An arginine stands out at this binding site, its long, charged side chain set among the hydrophobic residues of the target's helices. The target is an iron (metal) dependent repressor of the DtxR family from Archaeoglobales, possibly just one domain of it, and the binder is a 63-residue minibinder.

Target sequence: MERVEEYLEAILDIQEKEKRVVRTSDIAKRLNVKPSSVTEMFIKLKDMGYVDYVPYRGVVLTEDGRRIAEKIKRYYKIFEKFFKFLGVDEEKAKELSCELEHHADEKVVERICTIISSVCDICDECKFEELPLSEAGKGKYVVLIAPKSAKDLIKVGDRIEVIENNDTIKIKVGEEIFELSKDFGKKIIVRKA

Starting binder: SEELKKELIEIIRNSELDEEEKDIKLNAASFILYVLAGGSPDIEEEAEEFNEELDRIREEFDQ

This is the structural model for those sequences.
């Protein structure tokens, strides 16, 4: 499956850039593989329903093939932003993202998007309600990031309720109610439950 | 993998962030490491297991 995804991604990139059918030679050059290997893969992709074959010209993605290719490109972009968020330099972030894009699933990527939501601009509907606790309105939340100093109060994964958020933050954790400073709340990242 | 964990820890350790900001990044890195090792992305379902792994990673970071 990883090699299938590599081909579909390469086909999409060339198809979008060149606005034409994608030739065996295009992919052989892009992926640094033998033309005979590309021909064998194109037949396999056609049999899987991911490309249509245009005799003597090359291939184009089907709707199903495009969906997979666009998904993998989206995963790549999200991983790249995530590693940059962690402090990884651009070249290393690209390397790690290329390695990981084929091994993720949608649940993993969605949670990553939640964590990096303040810097994510990859799609219009990737609006995740992750925010500092200091900015959270009344409601129920799940803790995504908690500093080491908060471990006796809250942990990652705790369900909390914000009761008031004005000069201080009043939260409910289980049966107990706590009042936190705004400065402490800035260190805690939550998402709407 | 263990290699990815060591790389992320070293990158965060060598960053020009203050110690609290480094811990926030370490928390986020621990999530991806946990899930890639087979953990649930729904951390509230496995919160104890995730927090144990986070503690181990924090200990390794401090070494």
């Amino acid at each position: 499956m990883e090699r299938v995804e590599e081909y579909l991604e390469a086909i999409l990139d060339i198809q979008e850039k060149e606005k034409r059918v994608v030739r065996t030679s295009d992919i052989a050059k892009r992926l640094n593989v033998k033309p005979s290997s590309v021909t064998e893969m194109f037949i396999k992709l056609k049999d899987m329903g991911y490309v249509d074959y245009v005799p003597y010209r090359g291939v184009v993605l089907t709707e199903d093939g495009r969906r997979i290719a666009e998904k993998i490109k989206r995963y790549y972009k999200i991983f790249e932003k995530f590693f940059k968020f962690l402090g990884v330099d651009e070249e290393k972030a690209k390397e790690l993202s290329c390695e990981l894009e084929h091994h993720a699933d949608e649940k993993v990527v969605e949670r990553i998007c939640t964590i990096i939501s303040s810097v994510c601009d990859i799609c219009d509907e990737c609006k995740f309600e992750e925010l500092p606790l200091s900015e959270a309105g009344k409601g129920k939340y799940v803790v995504l990031i908690a500093p080491k100093s908060a471990k006796d109060l809250i942990k990652v994964g705790d369900r909390i309720e914000v009761i008031e958020n004005n000069d201080t933050i009043k939260i409910k954790v289980g049966e107990e109610i706590f009042e936190l400073s705004k400065d402490f709340g800035k260190k805690i990242i939550v998402r709407k439950a | 993998s263990e290699e990815l964990k060591k790389e992320l820890i070293e990158i965060i350790r060598n960053s020009e962030l203050d110690e609290e900001e480094k811990d926030i990044k370490l928390n986020a890195a621990s999530f991806i490491l946990y899930v890639l090792a087979g953990g649930s992305p729904d951390i509230e379902e496995e919160a104890e297991e995730f927090n144990e792994e986070l503690d181990r990673i924090r200990e390794e970071f401090d070494q």

All structures and binding changes described here are computed predictions, not experimental observations.

The arginine is target Arg111. The binder's second helix runs past it and along target Phe82, Leu86 and Ile115, with further contacts from the first helix, the third helix and a loop. Each variant is made from, and compared with, the parent sequence, meaning the best design so far.

## Variant 1: D62G

What happens when binder Asp62, in the third helix, becomes glycine?

Result: D62G leaves predicted binding about the same. The salt bridge to target Lys148 disappears, as does the contact of binder Ile32 with target Ile112. This bridge near the chain's end seems to contribute little. The parent sequence stays.

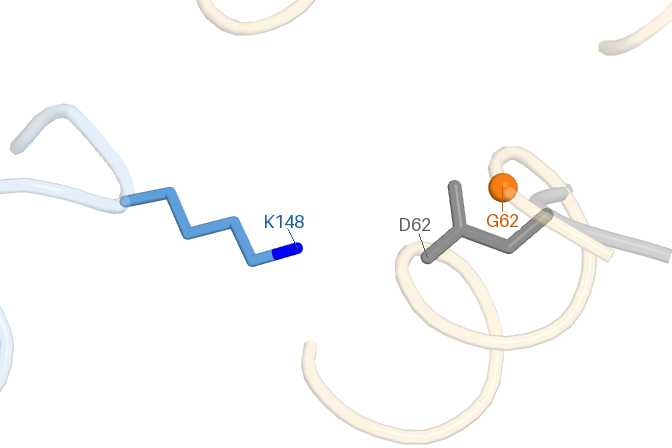
D62G beside target Lys148, with the old side chain in gray, the new residue in orange and the target in blue. These views use one predicted model apiece and draw its polar contacts as dashes; a bond that most other predictions lack is treated as absent in the text.

## Variant 2: A28M

How does methionine compare with binder Ala28 in the second helix?

Result: A28M is about neutral in the calculation and is not kept. Alanine touches target Ile115, while methionine also reaches Phe85 and Ile145. There appears to be room here, but filling it brings no clear advantage.

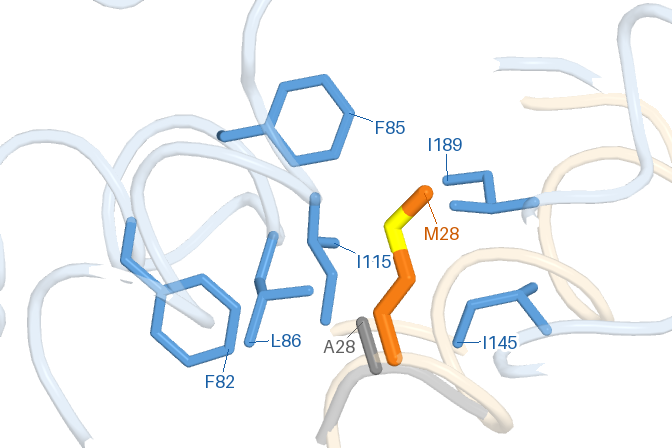
A28M with target Phe82, Phe85, Ile115 and Ile145.

## Variant 3: F31P

What does proline do in place of binder Phe31?

Result: F31P is predicted to bind worse and is dropped. Phenylalanine lies against target Arg111, and proline touches both Arg111 and Val108, but neighboring binder Ile32 loses target Phe82 and Ile112. Proline cannot donate a backbone hydrogen bond, so it probably distorts the second helix.

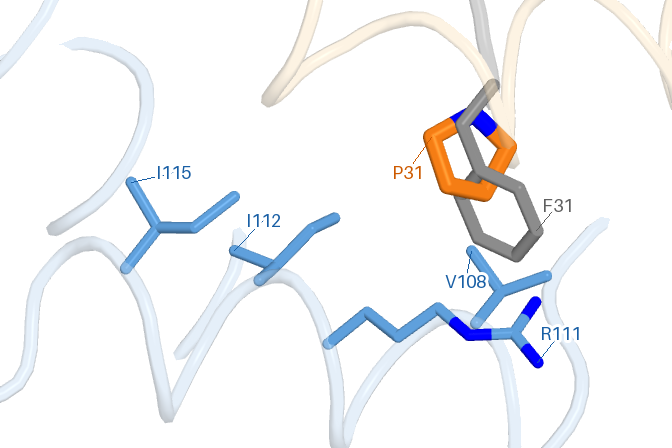
F31P with target Val108, Arg111, Ile112 and Ile115.

## Variant 4: P41D

What if binder Pro41, in a loop, becomes aspartate?

Result: The calculation disfavors P41D, so proline stays. Proline only grazes target Val108. Aspartate rests against target Lys107 but also comes close to Asp105, and repulsion between the negative charges may explain the loss.

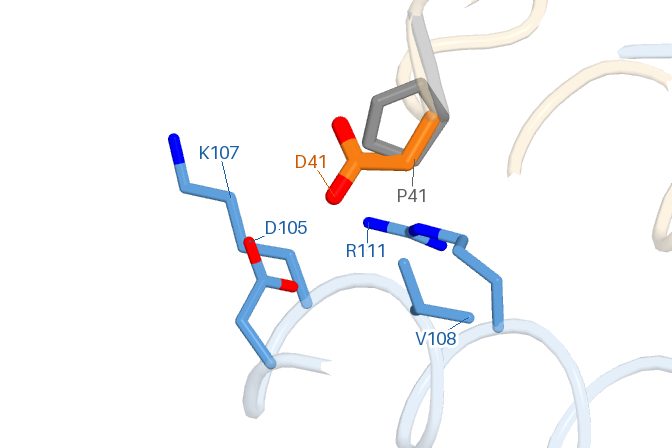
P41D with target Asp105, Lys107, Val108 and Arg111.

## Variant 5: I32F

How does phenylalanine fare in place of binder Ile32, in the second helix?

Result: I32F is predicted to bind better and joins the parent sequence. The ring keeps isoleucine's contacts with target Phe82 and Ile112 and adds Phe79 and Phe83. It likely fits this aromatic patch more fully than the shorter, branched isoleucine.

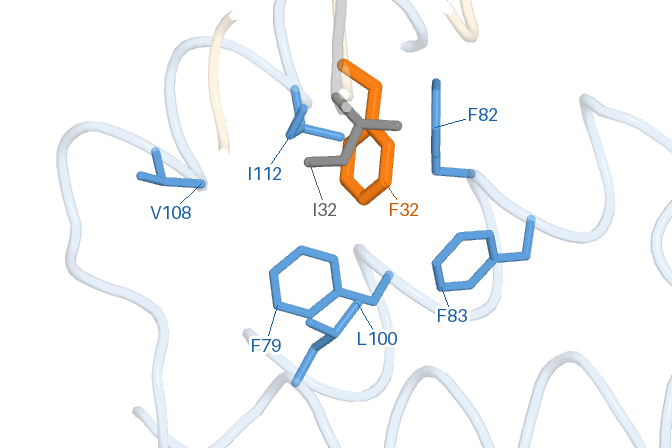
I32F with target Phe79, Phe82, Phe83 and Ile112.

## Variant 6: N27F+P41D+F50M

What follows from swapping binder Asn27 in the second helix, Pro41 in the loop and Phe50 in the third helix?

Result: N27F+P41D+F50M is disfavored by the calculation and set aside. Binder Phe27 touches target Leu144, Ile145 and Val156 but lacks asparagine's hydrogen bond to the Ala146 backbone. Binder Met50 loses phenylalanine's contact with target Val156, and binder Asp41 only brushes target Lys107. P41D is unfavorable alone in an earlier parent sequence, but each swap's share here is unknown.

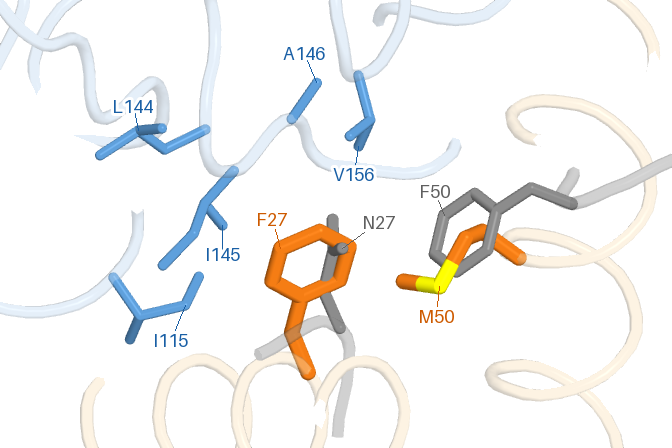
N27F and F50M with target Leu144, Ile145, Ala146 and Val156.

## Variant 7: S15Q+E20D+F32M

What follows from swapping binder Ser15, in a loop, along with Glu20 and Phe32 in the second helix?

Result: S15Q+E20D+F32M is favored by the calculation, and all three swaps enter the parent sequence. Binder Gln15 hydrogen bonds to the backbone of target Leu86, where serine has no lasting contact. Binder Asp20 keeps glutamate's bonds to target Ser149 and Lys187 and also touches Pro147. Binder Met32 retains target Phe82 and Phe83, though not Phe79 or Ile112 in this model. The new hydrogen bond may help, but no swap can be credited alone.

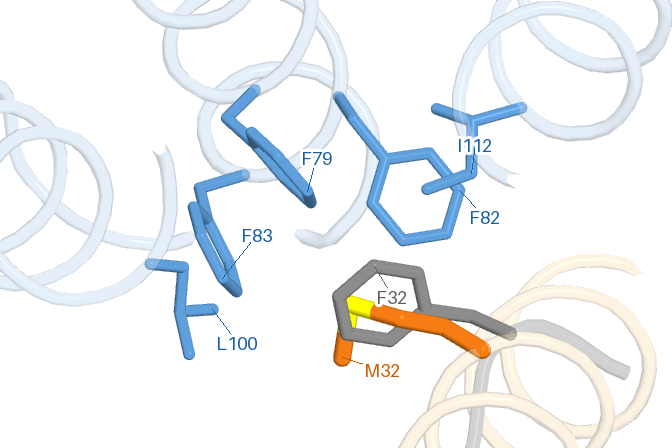
F32M with target Phe79, Phe82, Phe83 and Ile112.

## Variant 8: I24F

What does an aromatic ring do in place of binder Ile24, in the second helix?

Result: I24F is predicted to bind about as well as the parent sequence, which stays. Phenylalanine keeps target Ile145 and Lys187 and adds Phe85, Ile115 and Ile189. Elsewhere, binder Asp42 gains a salt bridge and binder Glu44 loses one. The contacts do not explain why the wider packing goes unrewarded.

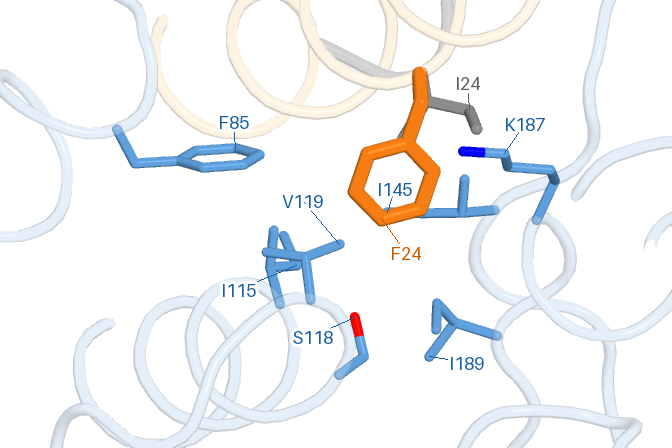
I24F with target Phe85, Ile115, Ile145, Lys187 and Ile189.

## Variant 9: D23Y+I24D+I43Q

What if binder Asp23 and Ile24, in the second helix, change together with loop residue Ile43?

Result: D23Y+I24D+I43Q is predicted to bind far worse and is dropped. Binder Tyr23 still touches target Lys148 but loses the hydrogen bond to its backbone and the contact with Pro147. Binder Asp24 gives up target Ile145, and binder Gln43 lets go of target Leu144 and Val156. Losing a backbone bond and hydrophobic packing together is a plausible cause.

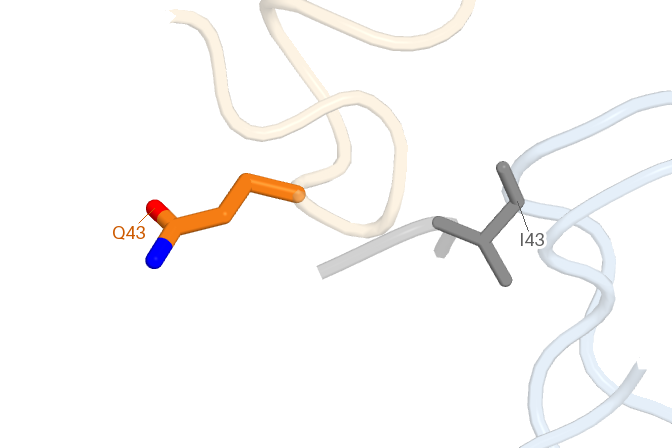
I43Q, with the old binder laid onto the new pose and no target residue near enough to draw.

## Variant 10: I24K+A28E+N51S

How does the binder respond to lysine at 24, glutamate at 28 and serine at 51?

Result: The calculation strongly disfavors I24K+A28E+N51S, and the parent sequence stays. The variant cannot be placed reliably on the target, so its contacts are unknown. In the parent sequence, binder Ile24 and Ala28 cover target Ile145, Phe82 and Ile115, a surface that probably suits charges poorly. Serine may also be too short for the hydrogen bond that binder Asn51 makes.

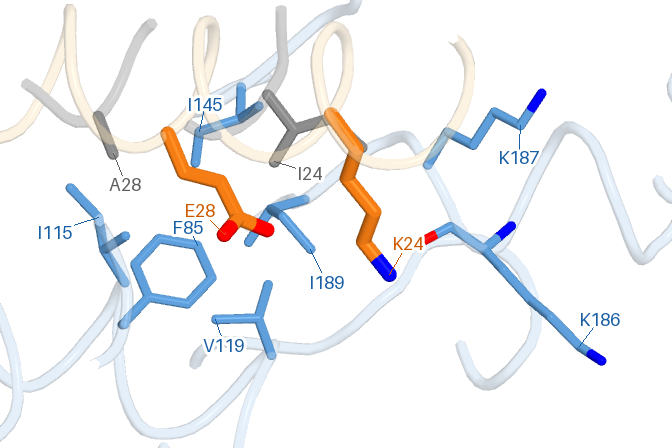
A28E and I24K laid onto the earlier design's pose, with target Phe85, Ile115, Ile145 and Lys187.

## Variant 11: N51Q

What happens when binder Asn51, in the third helix, grows by one carbon?

Result: N51Q is predicted to bind worse, so asparagine stays. Asparagine rests on target Lys155 and hydrogen bonds to the Val156 backbone, whereas glutamine only skims both. Since the amide group is the same, side-chain length is the likely cause.

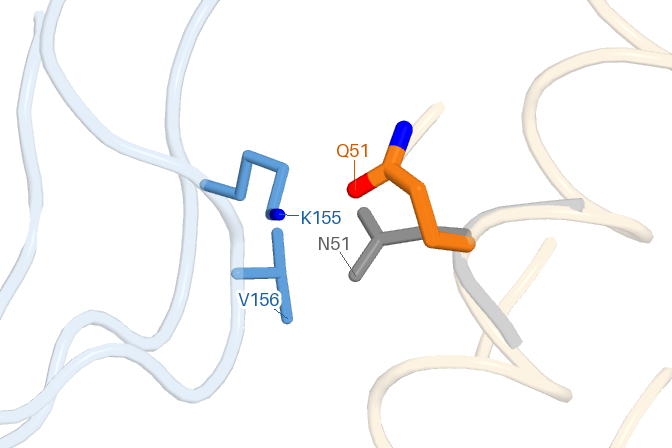
N51Q with target Lys155 and Val156.

## Variant 12: F31Q

What does glutamine do in place of binder Phe31?

Result: The calculation favors F31Q, which joins the parent sequence. Phenylalanine simply leans on target Arg111. Glutamine keeps that contact, touches target Ile115, and hydrogen bonds to Arg111 and the Leu144 backbone. Its amide appears to satisfy polar groups that the ring cannot.

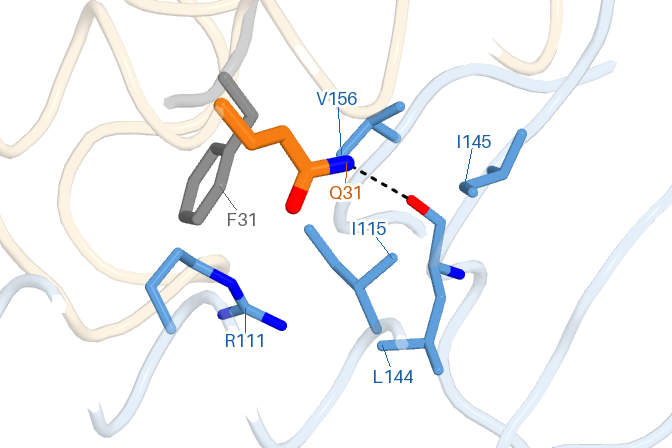
F31Q with target Arg111, Ile115 and Leu144.

## Variant 13: E44M

What if binder Glu44, in the loop, becomes methionine?

Result: E44M makes little difference to predicted binding and is not kept. Methionine preserves the contact with target Val142 and lies along Arg159 instead of forming a salt bridge with it. Either the packing compensates or the bridge is worth little.

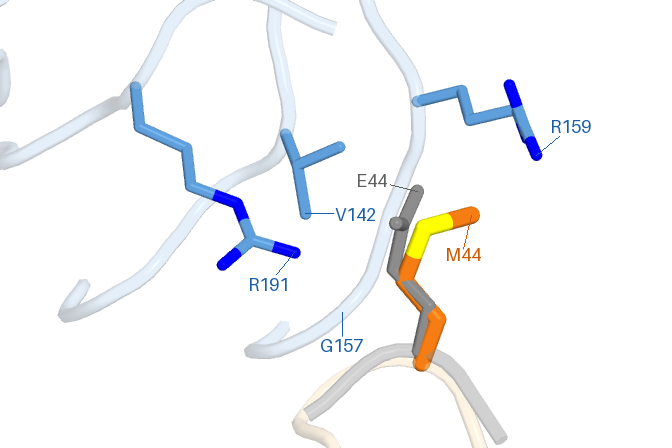
E44M with target Val142, Gly157, Arg159 and Arg191.

## Variant 14: V35Y

How does tyrosine compare with binder Val35, in the second helix?

Result: V35Y comes out about even in the calculation, and valine stays. Tyrosine keeps target Val108 and Arg111 but loses Lys107. Small gains and losses elsewhere may cancel out.

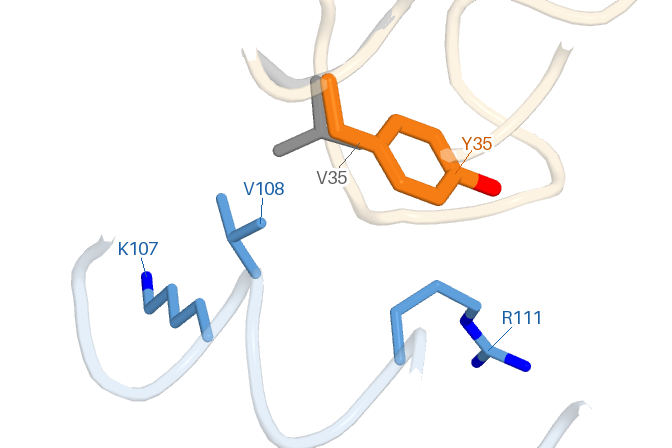
V35Y with target Lys107, Val108 and Arg111.

## Variant 15: D20Q+A28I+N51H

What follows from swapping binder Asp20, Ala28 and Asn51 together?

Result: D20Q+A28I+N51H is predicted to bind far worse and is dropped. Binder Gln20 trades the salt bridge with target Lys187 for a hydrogen bond and loses Pro147. Binder Ile28 adds target Phe85, and binder His51 keeps the bond to the target Val156 backbone. The lost charge or crowding at position 28 may matter, but the contacts do not account for so large a drop.

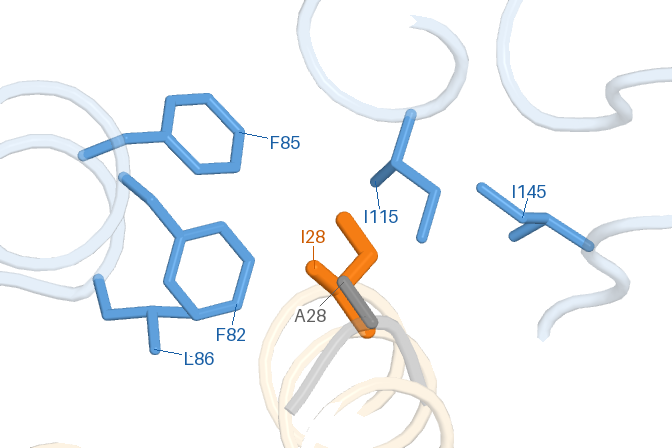
A28I with target Phe82, Phe85, Leu86, Ile115 and Ile145.

## What the predictions favor

The best design is variant 12, which carries S15Q+E20D+F31Q+I32M and is predicted to bind far better than the start.

Final binder: SEELKKELIEIIRNQELDEDEKDIKLNAASQMLYVLAGGSPDIEEEAEEFNEELDRIREEFDQ

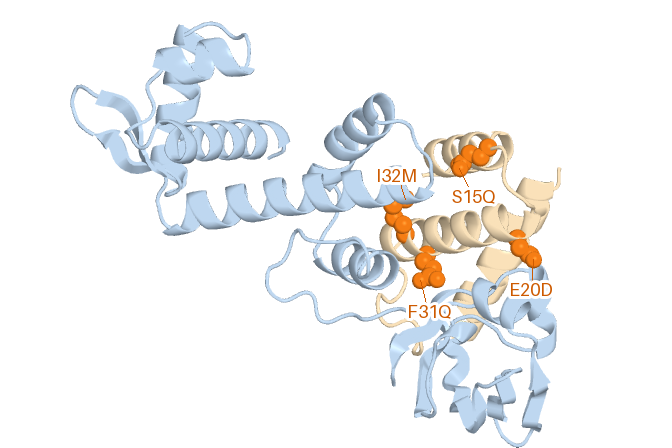
The final complex, with the target pale blue, the binder pale orange and side chains that differ from the start as orange spheres.

The binder's second helix carries most of the modelled interface. At position 32, facing target Phe79, Phe82, Phe83 and Ile112, the predictions favor phenylalanine over isoleucine, and the best design has methionine, tested only alongside other swaps. At position 31 they favor glutamine, which links target Arg111 to the Leu144 backbone.

Around this center, the favored design bonds to the target's backbone through binder Gln15, Asp23, Lys25, Asn27, Asn51 and Arg58, with asparagine preferred to glutamine at 51. It pairs binder Asp20 with target Lys187 and keeps nonpolar side chains at binder positions 24, 28, 43 and 50. Extra bulk at 24, 28 or 35 brings no predicted gain, and the salt bridges from 44 and 62 each seem dispensable.

The predictions argue against proline at binder position 31 and aspartate at 41, near target Asp105. Less certainly, because those swaps come in groups, they also argue against charges at 24 and 28 and against trading the backbone hydrogen bonds from 23 and 27 for aromatic bulk.